# Reshaping a minibinder against Agarivorans Syd

Target, protein Syd from Agarivorans: MSSVISQPLSLVFNKFEQHWQSSAYPKVEYDEQWLSPCIIGEPEQQEVSWKPVLREDKGDFSGIERALEITLHPSIKAFYGDYFSETLAVDFQNNRIELVQAWNEQDFEMLLENIIGHVLMQRRLKQKETVFIASTEDEMQVVSIDNDSGEVVLEQLGKGIDRVLAKTLEEFVAKFELCD

Starting binder: MSEELEEILEEYGDLKENGELEDEEDRFAFYAELIKLILKNSEAAKEVEELIDDDMVEEMMKSYKKFIRR

Here is the predicted structure of the unmutated complex.
């Protein structure tokens, strides 16, 4: 049985918000054709403040699970389905990584499409199936969740899992430090 | 084979015959259509998976690398 707690990102996003309340919320380029529940207030000079937002209706993975004939690990569903957010840079054990998230519902659909592409590549290459969750400074490297074990892994794109970074998503996110 | 997949494959064949799949933009658009079909039609996914070749893998990798790093 996989070990997944409810809303594993809640502690880290609450910590980020506490920091932003004492400094400033992050900014993103405002695009009236690409809105999100994350937006706070009104745009100024083509930028707008934002923060991660817990979804009222959680992300739906049933389509991708049917399409690929798989069951996604609960950690993957929680990581992508609990919140809307922009990309967030964090420090993990003195390494800067950028967490992937969906900005809005249309972006969530694009996310699912890209997960499908990643899994299909892995199937053709006979690799273990993983779902990416963060980028690193290396373009050919990603942080992923192993769909079978729920472990957070460092993956070389096109080559497979390099090593385990954490036994669970909860352990992984607990090691994050604020990035300023 | 689903009717939607047959239509996409006919379009692909027409584009290839006309030399229109030599451009990276047109190949990317075609692969994006296949992925969207997979998401909404589980029976099409098996058929698309059998069509995947090295060129498609390369285009898919470019797409999700760009998505991850946006």

The site centres on a Syd helix running from about D107 to L125, flanked by strand residues such as F132 and loop residues such as M140 and L157. The binder meets it with helices 2, 3 and 4. All structures and binding outcomes here are predictions, with no experimental measurements behind them.

Each round alters the parent sequence, meaning the best design so far. Residues numbered above 70 belong to the target; the rest are the binder's unless marked otherwise.

## Round 1: S2N/Y64L/K65I

Loop residue S2 makes no lasting contact. In helix 4, Y64 touches N114, G117, H118, M121 and L157, while K65 meets M140 and L157. How does this variant stack up against the parent sequence?

Result: Ahead in predicted binding, so all three substitutions carry forward. L64 gives up a backbone hydrogen bond with N114 but reaches F132, and I65 adds E139. Aliphatic side chains may suit this largely hydrophobic patch, though the round isolates neither.

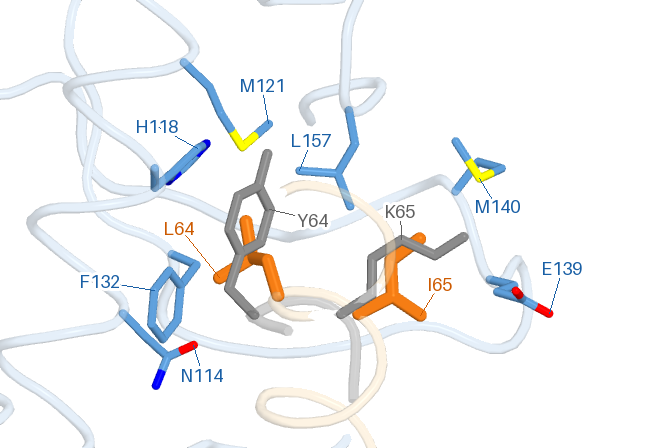
Y64L/K65I near H118, F132 and M140, with old side chains gray, new ones orange and target residues blue. The close-ups each come from a single predicted structure, whose polar contacts are dashed; only those that persist from model to model count as bonds in the text.

## Round 2: S42G

S42, in helix 3, rests against target R66. Would I regret ordering S42G?

Result: Not really; predicted binding is about unchanged, and the parent sequence stays. G42 forms a backbone hydrogen bond with target R66, but losses along helix 4 may offset the gains in helix 3.

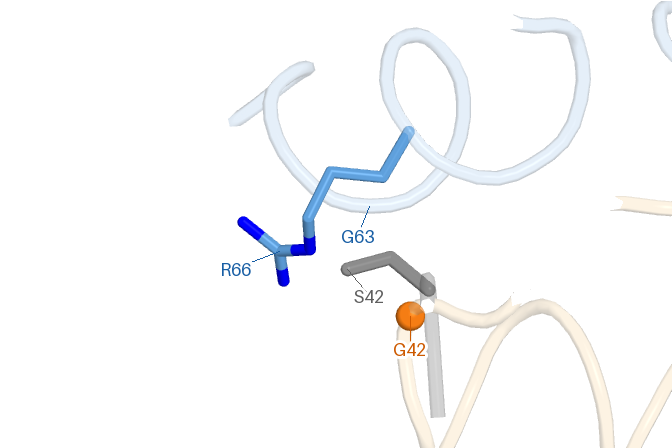
S42G beside target G63 and R66, with the old binder laid onto the new pose.

## Round 3: M61K/F67P

In helix 4, M61 touches M121 and L157, and F67 nestles among M110, L111, N114 and F132. Does this variant lose affinity?

Result: Yes, predicted affinity falls sharply, and both substitutions are dropped. K61 still reaches M121, but P67 meets only S135. Proline probably empties the aromatic site and distorts the helix, although the lysine may contribute.

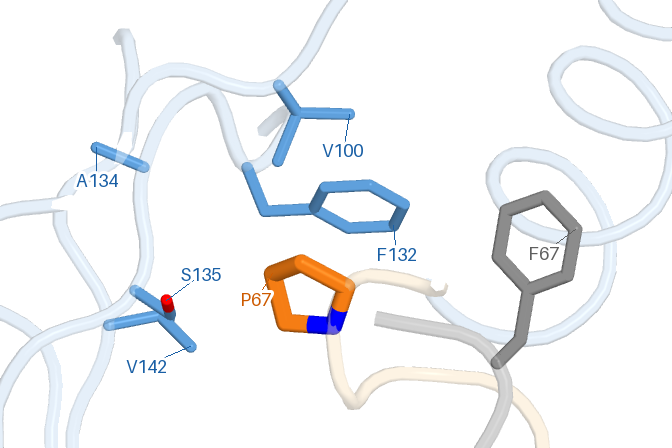
F67P near F132 and S135, with the old binder laid onto the new pose.

## Round 4: I38E/E49A/L64Y

I38 in helix 2 touches I116, E49 in helix 3 meets L120 and salt-bridges to R123, and L64 contacts N114, H118 and F132. How does this variant compare?

Result: Far behind in predicted binding, and discarded. No reliable bound arrangement emerges, so contacts cannot apportion the loss.

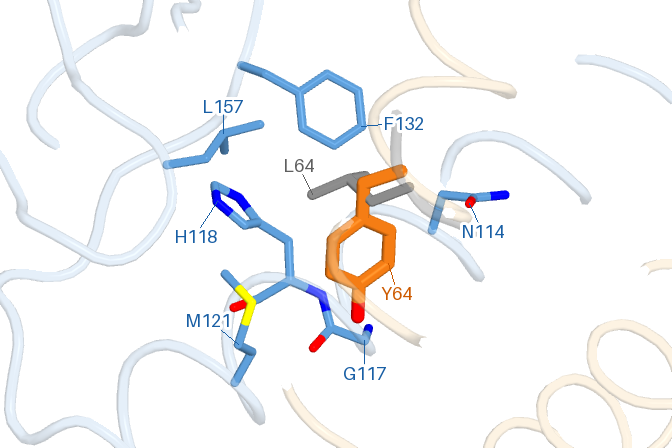
L64Y with H118, M121 and F132.

## Round 5: I35Y/L39V

In helix 2, I35 touches E113 and I116, while L39 meets target G63, I64 and I116. Is this an order I'd regret?

Result: No, predicted binding improves, and both substitutions carry forward. Y35 lies against E113 and G117, V39 keeps only I116, and M60 and M61 gain L120 and M140 respectively. The ring may cover the space left open by glycine 117, but valine's share is unresolved.

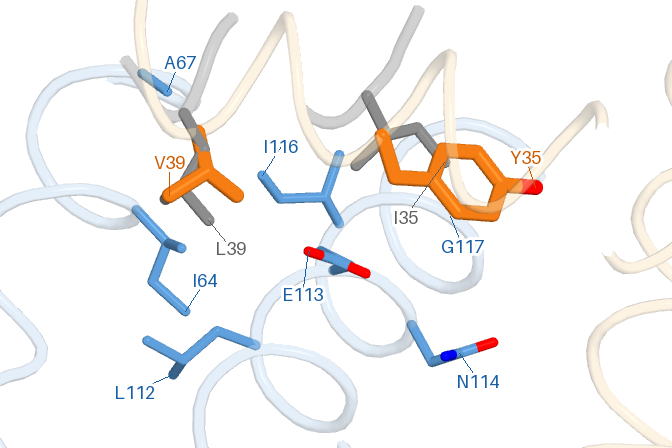
I35Y/L39V near E113, I116 and G117.

## Round 6: F67R

F67 sits against M110, L111, N114 and F132. Does arginine here cost affinity?

Result: Yes, predicted affinity drops, so F67 stays. R67 salt-bridges to D107 and keeps N114 but leaves the three hydrophobic partners, and R70 loses its hydrogen bond to Q101. The charge pair apparently cannot repay the lost burial.

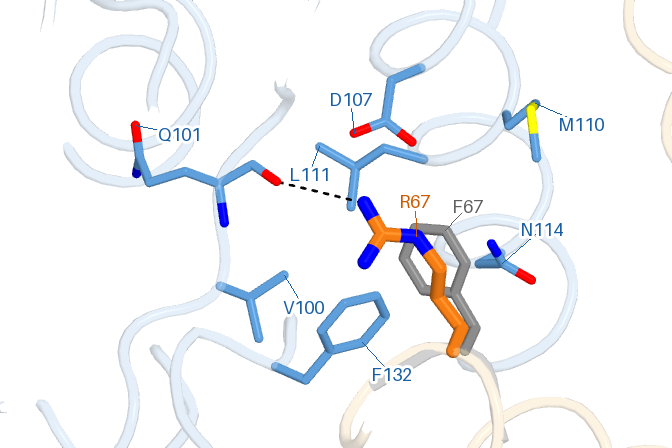
F67R among D107, M110, L111 and F132.

## Round 7: L64Y

L64 now touches H118 and F132. How does restoring tyrosine stack up against the parent sequence?

Result: Far behind in modelled binding, so L64 stays. Y64 spreads across N114, G117, H118, M121 and L157 but misses F132, while I52 and I65 each loosen their contact. Leucine's fit seems to matter more than tyrosine's wider reach.

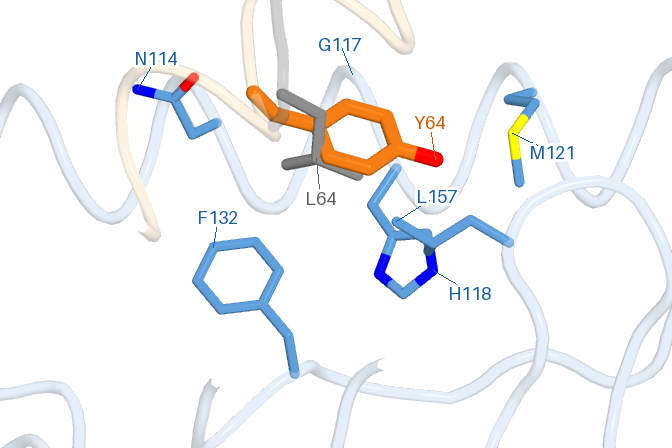
L64Y beside G117, H118, F132 and L157.

## Round 8: L64K

The same leucine, against H118 and F132, becomes lysine. Would I regret ordering it?

Result: Probably; predicted binding is far worse, and L64 remains. The binder cannot be placed with confidence. A plausible cause is the cost of burying a charge beside F132.

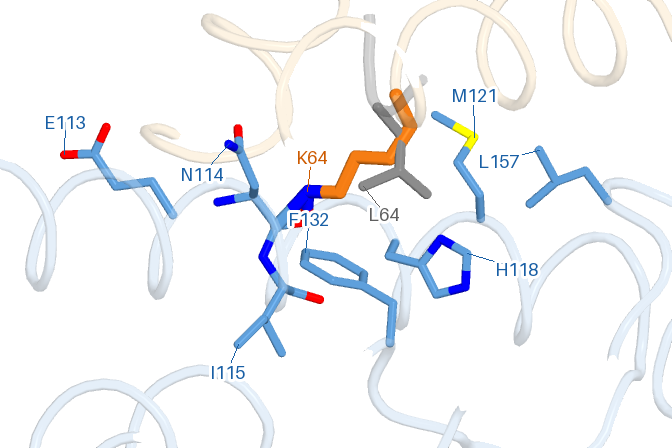
L64K with N114, H118 and F132.

## Round 9: K36S/S63P/F67Y

K36 in helix 2 touches E113. In helix 4, S63 grazes N114 and F67 occupies its site by L111 and F132. Does this variant lose affinity?

Result: Yes, a large loss is predicted, and the set is rejected. S36 nearly lets go of E113, while Y67 keeps the ring's contacts and hydrogen-bonds to D107. P63 may disrupt helix 4, but no substitution is isolated.

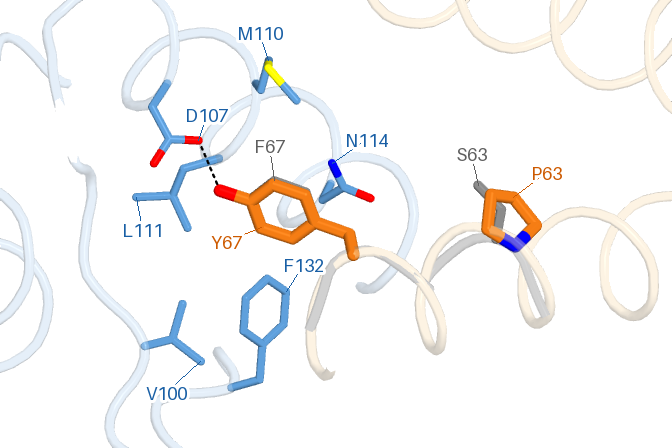
S63P/F67Y near D107, N114 and F132.

## Round 10: Y35K/I38L/E49W

Y35 covers E113 and G117, I38 touches I116, and E49 engages L120 and R123. Where does this variant stand against the parent sequence?

Result: Far behind in computed binding, so nothing is kept. K35 trades G117 for a hydrogen bond to N114, L38 retains I116, and W49 trades the salt bridge for a backbone hydrogen bond with R124. Uncovering G117 could be responsible, as could the accompanying loss of I52's packing against L120 and R124.

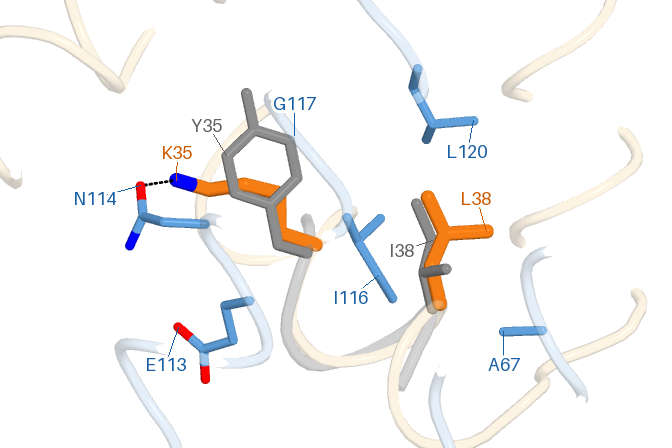
Y35K/I38L near E113, N114, I116 and G117.

## Round 11: Y35H

The tyrosine over E113 and G117 becomes histidine. Would I regret this order?

Result: Probably; predicted binding is much weaker, so Y35 stays. H35 keeps both partners and adds a hydrogen bond to the E113 backbone, so the contacts do not explain the loss. Perhaps the smaller, more polar ring covers this surface less well.

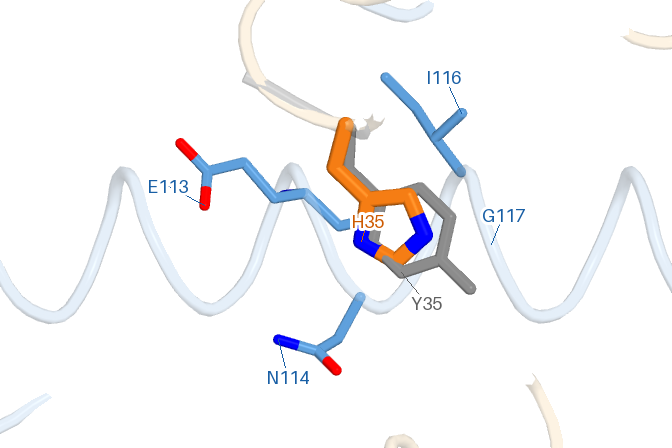
Y35H beside E113 and G117.

## Round 12: A32F

A32, in helix 2, only brushes E113. Does A32F lose affinity?

Result: No, predicted affinity is roughly preserved, and the parent sequence stands. F32 contacts E113 and N114, but this polar edge may offer a hydrophobic ring little reward.

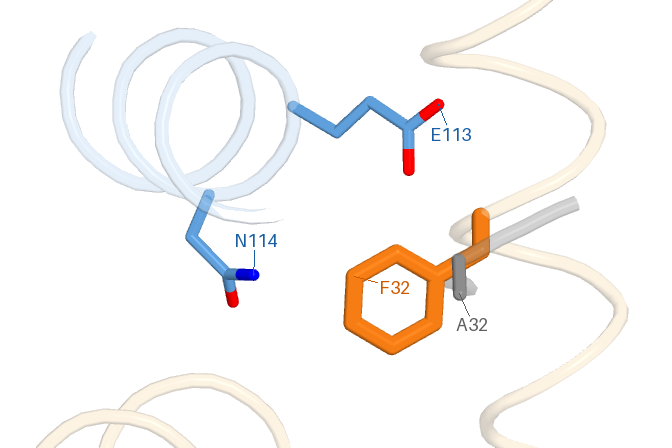
A32F beside E113 and N114.

## Round 13: Y35I/I65K

Y35 touches E113 and G117, and I65 meets E139, M140 and L157. How does returning both to their starting residues compare?

Result: Far behind in predicted binding, so neither is adopted. I35 exchanges G117 for I116, K65 loses E139, and the methionine contacts gained in round 5 vanish. This suggests Y35 helps seat helix 4, though position 65 may share in the effect.

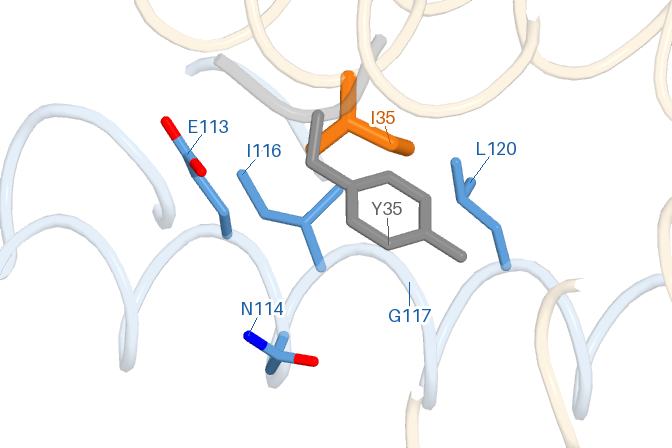
Y35I near E113, I116 and G117.

## Round 14: D53Q/D54N

Loop residue D53 skims R124, and D54 in helix 4 salt-bridges to it. Would I regret ordering the neutral pair?

Result: Not really; expected binding is about level, and the parent sequence is retained. Both new residues only graze R124, suggesting that the salt bridge contributes little.

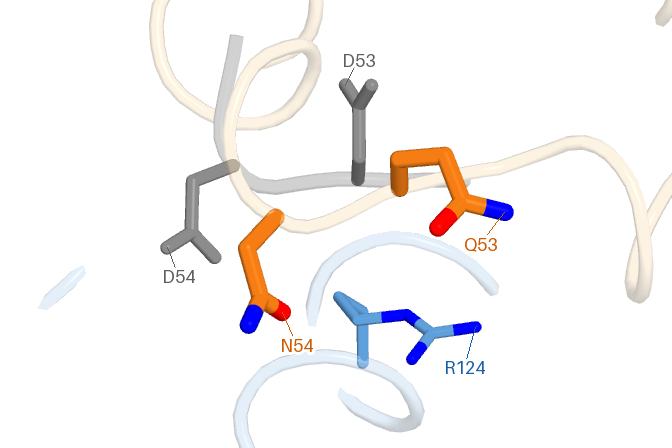
D53Q/D54N beside R124.

## Round 15: E49Q

E49 leans on L120 and pairs with the charge of R123. Does glutamine here lose affinity?

Result: No, it gains predicted affinity and carries forward. Q49 hydrogen-bonds to the L120 backbone and lies along R123. An amide can donate a hydrogen bond where a carboxylate cannot, which may explain the gain.

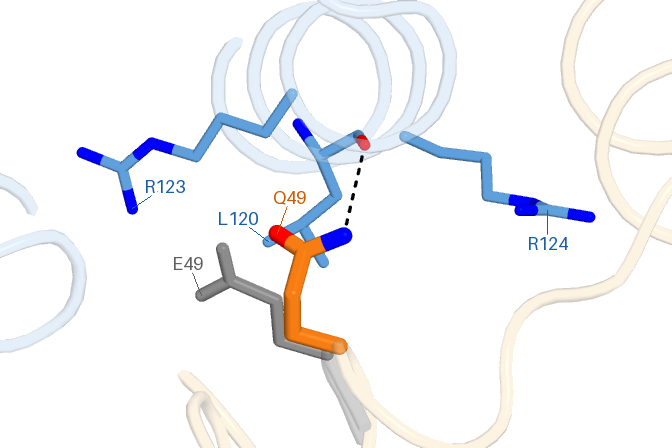
E49Q with L120, R123 and R124.

## Round 16: V39A/I52V/I65Y

V39 touches I116, loop residue I52 meets L120 and R124, and I65 contacts E139, M140 and L157. How does this variant stack up?

Result: Far behind in predicted binding, and set aside. A39 scarcely reaches I116, V52 loses L120, and Y65 keeps only E139. Thinner hydrophobic contact is the likely cause, though the three effects cannot be separated.

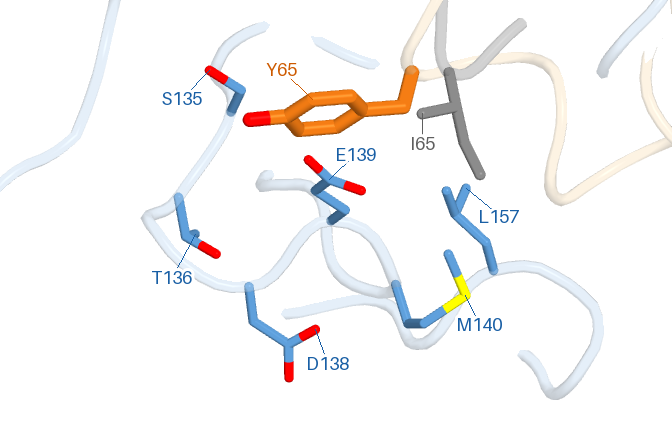
I65Y near E139, M140 and L157.

## The resulting design

The best design, from round 15, carries S2N/I35Y/L39V/E49Q/Y64L/K65I. It is predicted to bind far better than the start, with a confidently modelled interface.

Final binder: MNEELEEILEEYGDLKENGELEDEEDRFAFYAELYKLIVKNSEAAKEVQELIDDDMVEEMMKSLIKFIRR

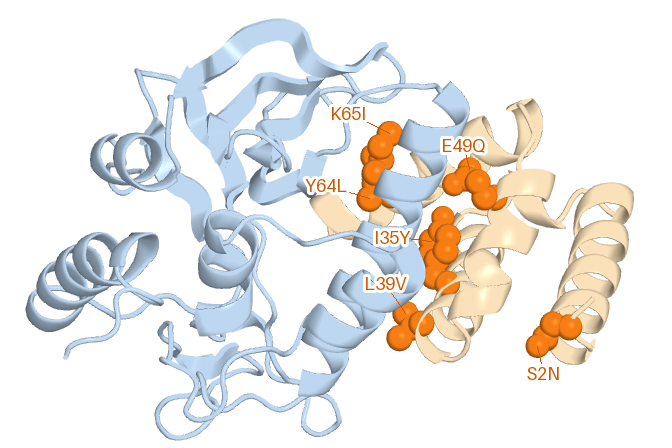
The final complex, with the target pale blue, the binder pale orange and side chains that differ from the start as orange spheres.

## What Syd wants from a binder

The predictions favor a hydrophobic face on helix 4, with leucine at 64 against H118 and F132, and phenylalanine at 67 among M110, L111 and F132. Isoleucine at 65 appears to suit M140 and L157, although it is never tested alone. V57, M60, M61 and I68 complete this face.

On helix 2, they favor tyrosine at 35 over E113 and G117, with aliphatic residues at 38 and 39 covering I116. Further along the target helix, glutamine at 49 is preferred to glutamate, and I52 holds L120 and R124, while the D54 salt bridge looks dispensable.

The predictions argue against tyrosine or lysine at 64, arginine at 67 and histidine at 35. Combined substitutions also caution, less firmly, against proline in helix 4 and against trimming positions 39 and 52. An added polar contact does not appear to make up for a poorer hydrophobic fit.